# Reading an antibody's interface with a DUF2442 domain-containing protein

The target is a DUF2442 domain-containing protein from Thermotogae: MSIGVKSIKSCKPYQLILEFSNGEERAIDLEGILNKGKFSELRDPKVFCSACISFDTIQWSNGLDICPEYLFDHSRPIAALR

The starting antibody Fv, numbered sequentially along each chain: VH: QVQLQESGPGLVKPSETLSLTCTVSGFSVSENYLHWVRQAPGKGLEWLGVINRSGQTNYNTPFTSRLTISVDTSKNQFSLKLSSVTAADTAVYYCARQGLGYRYHWGQGTLVTVSS VL: EIVLTQSPDFQSVTPKEKVTITCRASQSDVLSPHWYQQKPDQSPKLLIKHDSTLMSGIPSRFSGSGSGTDFTLTINSLEAEDAATYYCQQGLPKRRTFGQGTKLEIK

A model of the two together, with the target as the first chain:
């Protein structure tokens, strides 16, 4: 099955908590991409937390998006901590 | 086992609509990102478009006026229609699935020739 | 629209050499592209997915690197079976366009 992002549970620069289509909630730290081209615009907290759901993934106000598989592969499960 | 298989006419006349179906097994069309890609003889790969898990589509720019990708969940199939074809549309057409982890799957491809 | 431009289009290579293929994106709003290998009359085979992750079963002589607009596929110590055409592909959720391809042949 493919993975998609259903909702954004919280945003604290530069971490998101995401709900995925498989029912998991996962935390992702995006600080590591902030040196990569146009992704440096996400350093502005207002832009970073402009993230919304688009095409079953995240899109920011500057038009950037990331495939949901990347978000899943680089995130850690949260529900297992409870 | 995950499998994808393209099917449709091997010969299409110019100005008509090229129509292909991808029949899938081992996964549901409604839970996947699904792609069409083509390759003209001796040429490179050309991405045509994607349909996401919600049925939303996005097409490569040259094809936006001619291409339709759709799903049939009852038959577990997805399809491609390309209207107003010319000889330039002669290619091997692949359907492909974008899955979680290392589950990227391609069909075997089917040659479609556009000729009078 | 993002265009991926590969270099070179064609390269004749000697076994055991290091081979470098480049992929340049027209805009810097991509992360690392996917890399595919295609042999004649076969479907493309994914070698490296986003963030330079090597796919399971792919030999470690393959690696991906780069950032911004410039990305590289490297084959350390080329083997004869690596003769193929290689494509970069942007890994965006809405667009999966390919570079024009790089054909490698063995001398």
């Amino acid at each position: 099955m493919s993975i998609g992002v259903k909702s954004i549970k919280s945003c604290k620069p530069y971490q998101l908590i995401l709900e995925f289509s498989n029912g998991e909630e996962r935390a992702i730290d995006l600080e590591g991409i902030l040196n990569k081209g146009k992704f440096s615009e996400l350093r502005d907290p207002k832009v970073f937390c402009s993230a919304c759901i688009s095409f079953d993934t995240i899109q920011w106000s500057n038009g950037l998006d990331i495939c949901p598989e990347y978000l899943f592969d680089h995130s850690r499960p949260i529900a297992a901590l409870r | 086992q995950v499998q994808l298989q393209e099917s449709g006419p091997g010969l299409v006349k110019p100005s008509e609509t090229l129509s292909l179906t991808c029949t899938v097994s081992g996964f549901s069309v409604s839970e996947n990102y699904l792609h069409w890609v083509r390759q003209a003889p001796g040429k490179g790969l050309e991405w045509l478009g994607v349909i996401n898990r919600s049925g939303q589509t996005n097409y490569n720019t040259p094809f936006t006026s001619r291409l339709t990708i759709s799903v049939d969940t009852s038959k577990n199939q997805f399809s491609l229609k390309l209207s107003s074809v010319t000889a330039a549309d002669t290619a091997v057409y692949y359907c492909a699935r974008q899955g979680l982890g290392y589950r990227y799957h391609w069909g075997q491809g089917t040659l479609v020739t556009v000729s009078s | 629209e993002i265009v991926l431009t590969q270099s070179p289009d064609f390269q004749s290579v000697t076994p055991k050499e290091k081979v470098t293929i480049t992929c340049r994106a027209s805009q810097s709003d991509v992360l690392s592209p996917h890399w595919y290998q295609q042999k004649p009359d076969q479907s493309p085979k994914l070698l490296i997915k986003h963030d330079s992750t090597l796919m399971s079963g792919i030999p470690s002589r393959f690696s991906g690197s780069g950032s911004g607009t410039d990305f590289t596929l490297t084959i350390n110590s080329l083997e004869a079976e690596d003769a193929a055409t290689y494509y970069c592909q942007q890994g965006l959720p809405k667009r999966r366009t390919f570079g024009q391809g790089t054909k490698l042949e063995i001398k």

All structures and binding effects here come from prediction, not measurement.

## Round 1: heavy-chain N52K, light-chain D29V and H50V

Would N52K, D29V and H50V make binding any different from the template, our running best and for now the starting design?

Prediction: Yes, far weaker.

In the template, heavy-chain N52 (CDR-H2) hydrogen-bonds to target D56, light-chain D29 (CDR-L1) rests against target K38 and L64, and light-chain H50 (CDR-L2) bonds to target D73. The variant cannot be placed reliably, so its contacts offer no explanation. The template stays.

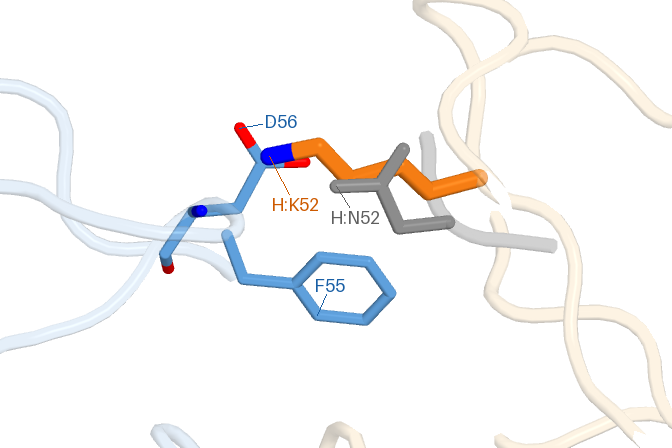
Heavy-chain N52K laid onto the earlier pose by target F55 and D56, with the old side chain gray, the new orange and target residues blue. Here and below, any dashes link polar atoms that lie close in one sampled model; a bond that most other predictions lack is treated as absent in the text.

## Round 2: heavy-chain G99L, light-chain L92I

Should G99L with L92I worry us or reassure us?

Prediction: Worry us, since binding worsens.

Light-chain I92 (CDR-L3) settles against target D65, I66 and C67, where leucine only grazes D65. Heavy-chain position 99 (CDR-H3) stays marginal, while heavy-chain E31 and S54 lose hydrogen bonds to target S2 and D56. Replacing glycine may distort the loop. Neither change is kept.

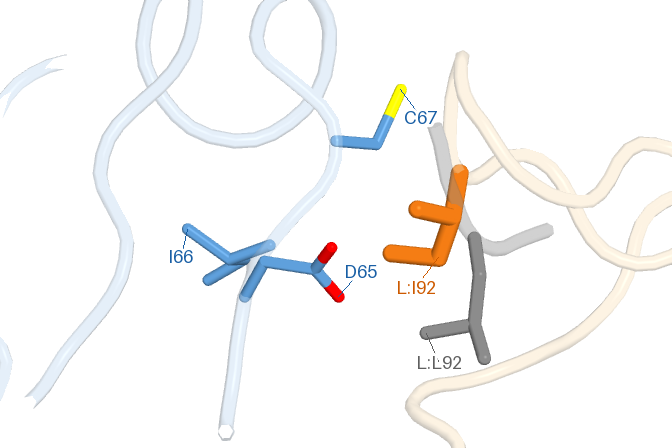
Light-chain L92I with target D65, I66 and C67.

## Round 3: heavy-chain S54N, light-chain K94R

What is the binding outcome of S54N with K94R?

Prediction: An improvement.

Light-chain R94 (CDR-L3) keeps lysine's contacts with target S54 and F55 and adds a salt bridge to target D65. Heavy-chain N54 (CDR-H2) hydrogen-bonds to target D56, as serine does. Either longer side chain may reach its acidic partner more comfortably. Both enter the template.

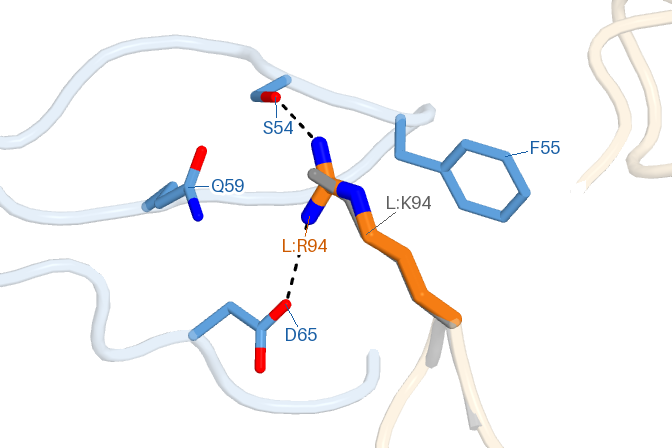
Light-chain K94R with target S54, F55, Q59 and D65.

## Round 4: heavy-chain N58H, light-chain P93F

Is the N58H and P93F variant expected to bind more strongly?

Prediction: No, much more weakly.

Light-chain P93 (CDR-L3) nestles against target T57, D65, I66 and C67. Phenylalanine trades D65 and I66 for target F55 and P68, suggesting that the compact, rigid proline fits better. Heavy-chain position 58 (CDR-H2) touches target F55 either way, but may share the blame. We keep the template.

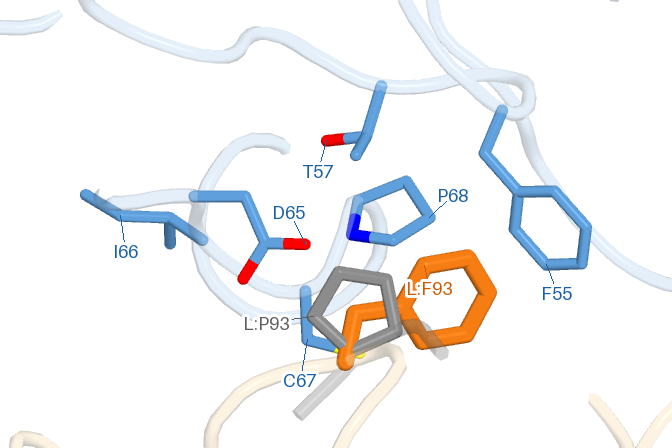
Light-chain P93F with target F55, T57 and D65 through P68.

## Round 5: heavy-chain V50E, light-chain R94Y

Is V50E with R94Y a gain, a loss or neutral for binding?

Prediction: A loss.

Heavy-chain E50 (CDR-H2) puts a charge against target F55, probably a poorer partner for that ring than valine. Light-chain Y94 still touches F55 but gives up the salt bridge to target D65, although light-chain R95 forms one instead. Both changes are dropped.

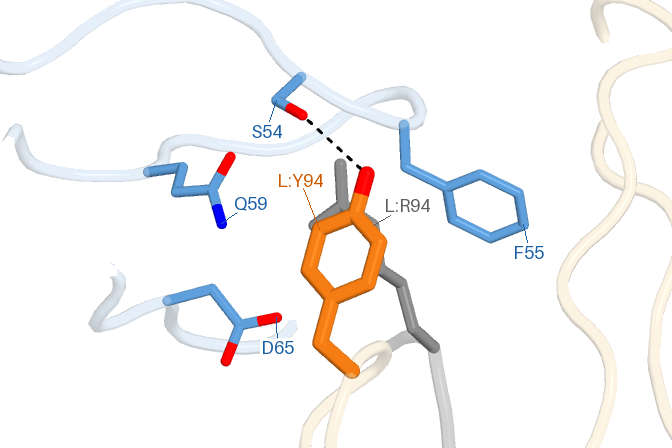
Light-chain R94Y with target S54, F55, Q59 and D65.

## Round 6: heavy-chain N58S, light-chain R94K

Do N58S and R94K weaken or strengthen the antibody's grip?

Prediction: They strengthen it.

Heavy-chain S58 and light-chain K94 both stay against target F55, where the smaller serine may fit more easily. Lysine lacks arginine's bonds to target S54 and D65 here, so that salt bridge appears dispensable. The template now differs from the start by heavy-chain S54N and N58S.

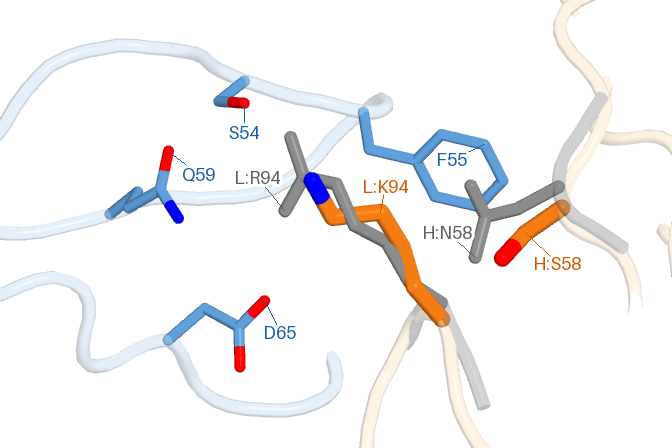
Light-chain R94K and heavy-chain N58S with target S54, F55, Q59 and D65.

## Round 7: heavy-chain Y33R, light-chain G91I

Would Y33R and G91I leave the antibody binding any differently?

Prediction: No, about the same.

Heavy-chain Y33 (CDR-H1) lies against target S2 and D56. Arginine keeps hold of S2 and forms salt bridges with target D56 and E69, but heavy-chain N54 loses a bond to D56. The cost of burying charge may offset the new pairings. Light-chain position 91 (CDR-L3) only brushes target C67 either way. The template stands.

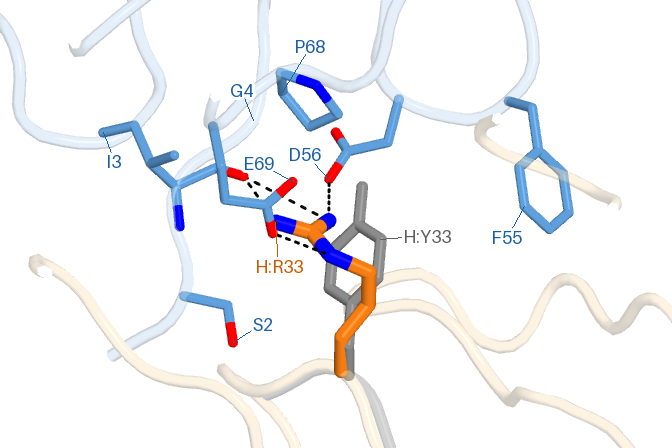
Heavy-chain Y33R with target residues including S2, I3, D56 and E69.

## Round 8: heavy-chain G101Y, light-chain K94G

Are G101Y and K94G cause for concern or for confidence?

Prediction: Concern, as binding worsens sharply.

Heavy-chain G101 (CDR-H3) bonds through its backbone to target E69, whereas tyrosine merely skims target F72. Light-chain G94 has no side chain to lay across target F55. Added bulk in one loop and lost packing in the other could both matter. Neither is kept.

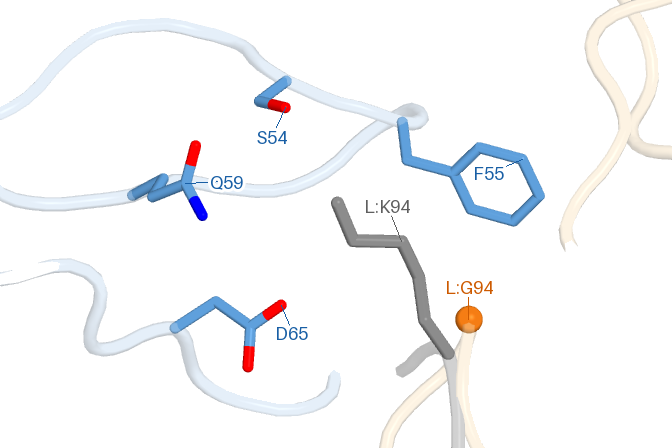
Light-chain K94G with target S54, F55, Q59 and D65.

## Round 9: heavy-chain N52E and Q56I

What happens to binding with N52E and Q56I?

Prediction: A large reduction.

Both original CDR-H2 residues lean on target F55. Glutamate might be repelled by neighbouring target D56, but the lysine variant in round 1 also fares badly, so size may matter more than charge. With no dependable pose for either variant, this remains conjecture. The template stays.

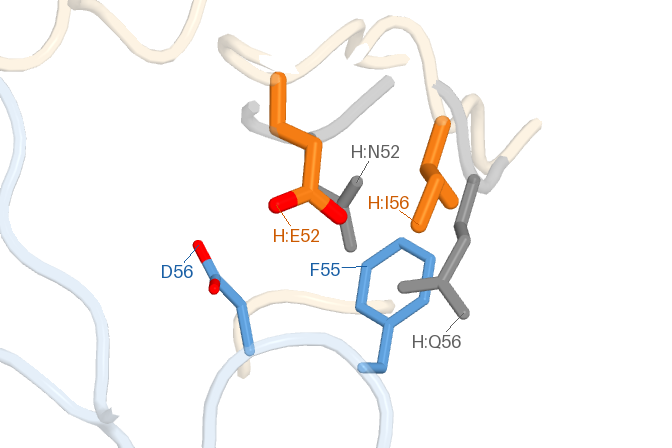
Heavy-chain N52E and Q56I with target F55 and D56.

## Round 10: light-chain D29M and L31W

Does the D29M and L31W variant bind more strongly?

Prediction: No, it appears to bind more weakly.

In CDR-L1, light-chain W31 keeps leucine's contacts with target helix residues F39 and Y70 and adds target K36 and I66. However, light-chain M29 leaves target K38, and light-chain S28 loses its backbone bond there. The extra hydrophobic surface seemingly cannot make up for a loosened loop. Both changes are dropped.

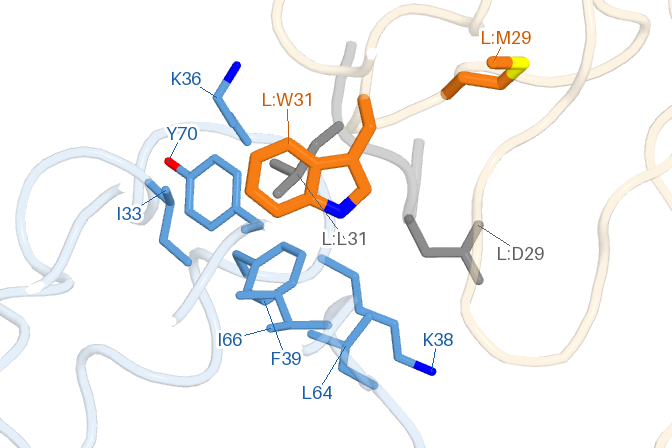
Light-chain L31W and D29M with target residues including K36, K38, F39, I66 and Y70.

## Round 11: light-chain D51E and K94G

How would you label D51E with K94G: gain, loss or neutral?

Prediction: A large loss.

Light-chain D51 (CDR-L2) hydrogen-bonds to target H74. Glutamate has the same charge yet finds no lasting contact, suggesting that length matters. Light-chain G94 again gives up most contact with target F55, though neither round isolates that change. We keep the template.

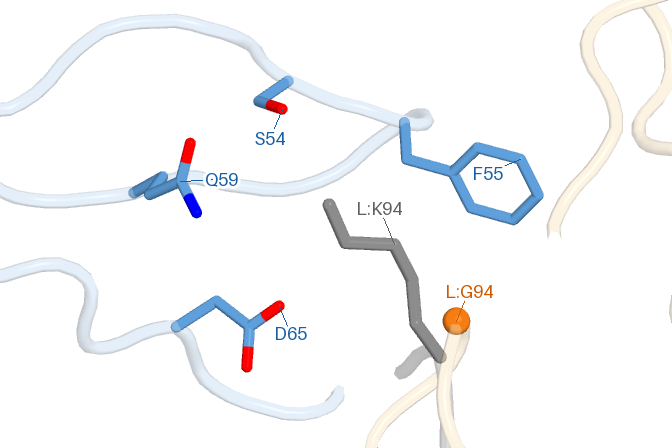
Light-chain K94G with target S54, F55, Q59 and D65.

## Round 12: heavy-chain T57V and S58Y, light-chain D51Y

Do T57V, S58Y and D51Y tighten or loosen the grip?

Prediction: They loosen it greatly.

Light-chain Y51 loses aspartate's hold on target H74. In CDR-H2, heavy-chain position 57 remains at the fringe of target F55, while heavy-chain Y58 still presses on that ring and may crowd it, as histidine might in round 4. None is carried forward.

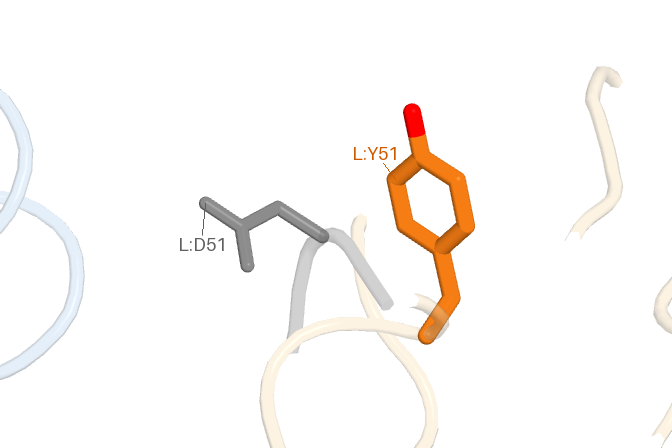
Light-chain D51Y, with the old binder laid onto the new pose and no target residue close enough to draw.

## Round 13: heavy-chain G99F, light-chain L31S

Would binding differ with G99F and L31S?

Prediction: Yes, it is much weaker.

Light-chain S31 no longer covers target F39 and Y70, plausibly because serine is too small and polar for this aromatic patch. Heavy-chain F99 finds no stable partner, and heavy-chain E31 and N32 lose contacts with target S2 and M1. The template stands.

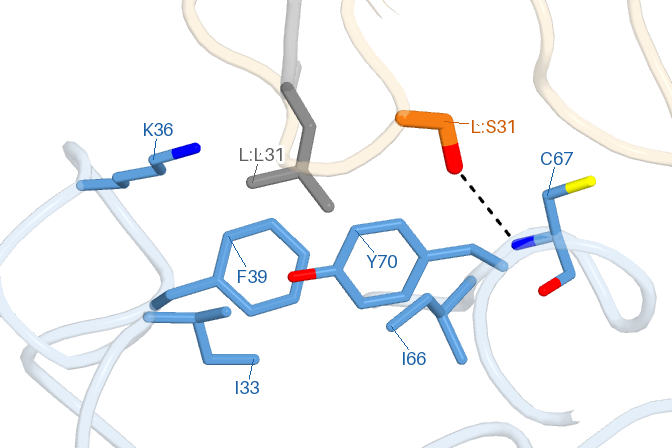
Light-chain L31S with target residues including F39, I66, C67 and Y70.

## Round 14: heavy-chain T57Q, G99Y and G101Y

Should we welcome T57Q, G99Y and G101Y, or be wary?

Prediction: Be wary, since binding falls steeply.

Heavy-chain Y101 exchanges glycine's backbone bond to target E69 for packing against target D73, while heavy-chain Q57 and Y99 hardly reach the target. Heavy-chain N32 and L100 lose their bonds to target M1. The glycines may permit a CDR-H3 shape that holds the target's N-terminus. All three changes are dropped.

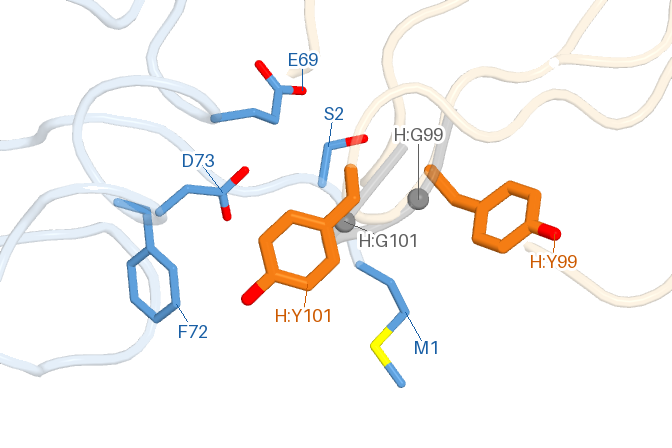
Heavy-chain G101Y and G99Y with target M1, S2, E69, F72 and D73.

## Round 15: heavy-chain R53L, light-chain V30F and H50M

What outcome follows from R53L, V30F and H50M?

Prediction: An improvement in binding.

Heavy-chain L53 (CDR-H2) replaces a salt bridge to target D56 with packing and a backbone hydrogen bond. Light-chain M50 gives up target D73 and lies against target C67 and Y70, a surface that may suit a flexible, nonpolar side chain. Light-chain F30 (CDR-L1), like valine, only grazes target F39. No single change can claim the credit, and all three join the template.

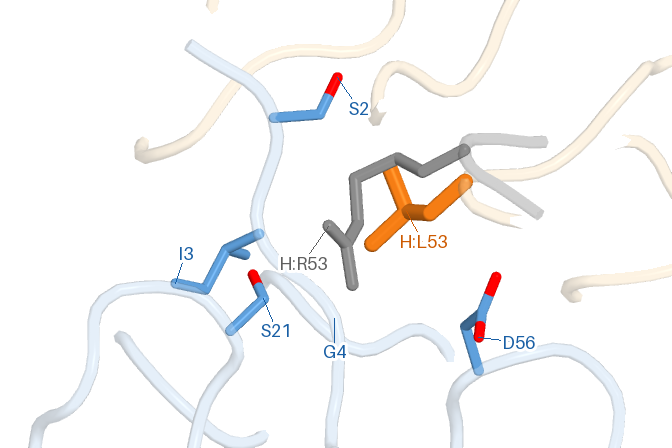
Heavy-chain R53L with target S2, I3, G4, S21 and D56.

## Round 16: heavy-chain R97Y, light-chain P93R

Is stronger binding expected from R97Y with P93R?

Prediction: No, far weaker binding.

Heavy-chain R97 (CDR-H3) hydrogen-bonds to the backbone of target M1, which tyrosine scarcely reaches. Light-chain R93 gains a salt bridge to target E69 but abandons proline's seat on target T57 and D65 through C67. The charge pair apparently cannot repay these losses. The template stays.

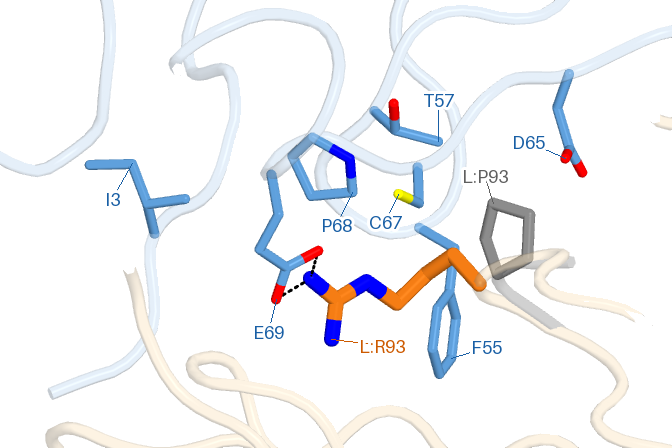
Light-chain P93R with target residues including F55, T57, D65, C67 and E69.

## Round 17: heavy-chain L53Q and N54S, light-chain P93F

Gain, loss or neutral: where do L53Q, N54S and P93F fall together?

Prediction: A loss.

Heavy-chain L53 and N54 both hydrogen-bond to target D56, and their replacements both let it go. Light-chain F93 again shifts toward target F55 and P68, away from I66. Either disturbance could contribute, and none of the changes is kept.

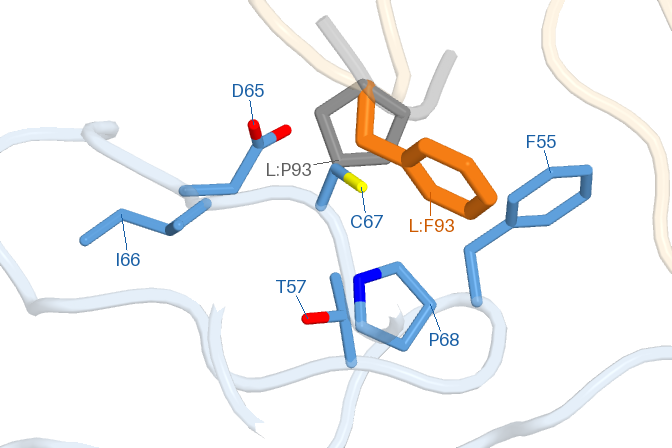
Light-chain P93F with target F55, T57 and D65 through P68.

## Round 18: light-chain S28Y and K94L

Would you say S28Y and K94L strengthen or weaken the grip?

Prediction: They weaken it greatly.

Light-chain S28 (CDR-L1) uses both backbone and hydroxyl to bond to the backbone of target K38. Tyrosine rests on target K36 and G37 without those bonds, perhaps too large to approach as closely. Light-chain L94 still touches target F55 but removes a positive charge near target D65. The template stands.

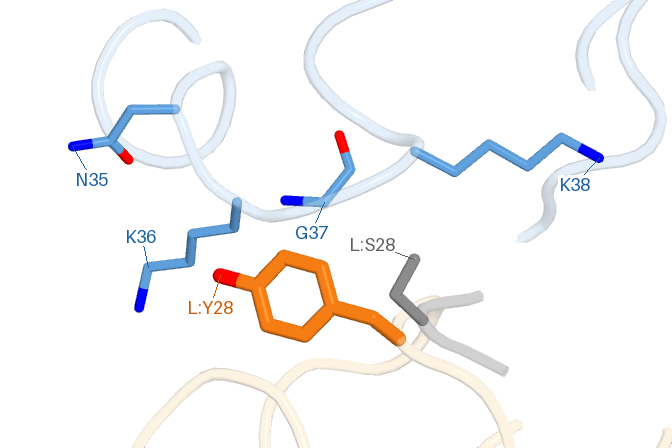
Light-chain S28Y with target N35, K36, G37 and K38.

## The resulting design

The best design comes from round 15 and is predicted to bind far better than the start. It carries heavy-chain R53L, S54N and N58S with light-chain V30F and H50M.

Its sequence is: VH: QVQLQESGPGLVKPSETLSLTCTVSGFSVSENYLHWVRQAPGKGLEWLGVINLNGQTSYNTPFTSRLTISVDTSKNQFSLKLSSVTAADTAVYYCARQGLGYRYHWGQGTLVTVSS VL: EIVLTQSPDFQSVTPKEKVTITCRASQSDFLSPHWYQQKPDQSPKLLIKMDSTLMSGIPSRFSGSGSGTDFTLTINSLEAEDAATYYCQQGLPKRRTFGQGTKLEIK

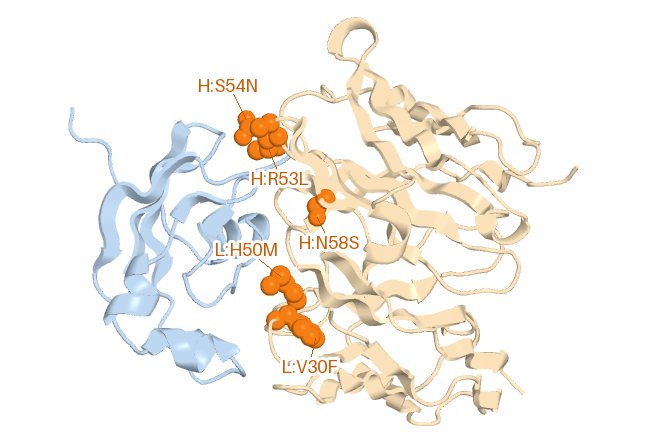
The whole final complex, with the target pale blue, the binder pale orange and side chains that differ from the start as orange spheres.

## What does this target want from a binder?

Because the changes come in groups, these preferences are inferences.

Around target F55 and D56, the predictions favor heavy-chain V50, N52 and Q56 for packing, L53 and N54 for hydrogen bonds to the aspartate, and a small serine at 58. Light-chain position 94 does best with lysine or arginine, and heavy-chain 33 appears to accept tyrosine or arginine. At the target's N-terminus, they favor heavy-chain N32, R97 and L100, with glycines at 99 and 101.

In the light chain, they favor a small hydrogen-bonding S28 beside target K38, nonpolar L31 and M50 around target Y70, a short acidic D51 at target H74, and a compact P93 against target D65 through C67.

They argue against bulk at the CDR-H3 glycines or light-chain 93, rings at heavy-chain 58, and charge at heavy-chain 50 or 52. A new salt bridge is no assurance of better predicted binding here, where close fit and preserved backbone hydrogen bonds seem to count for more.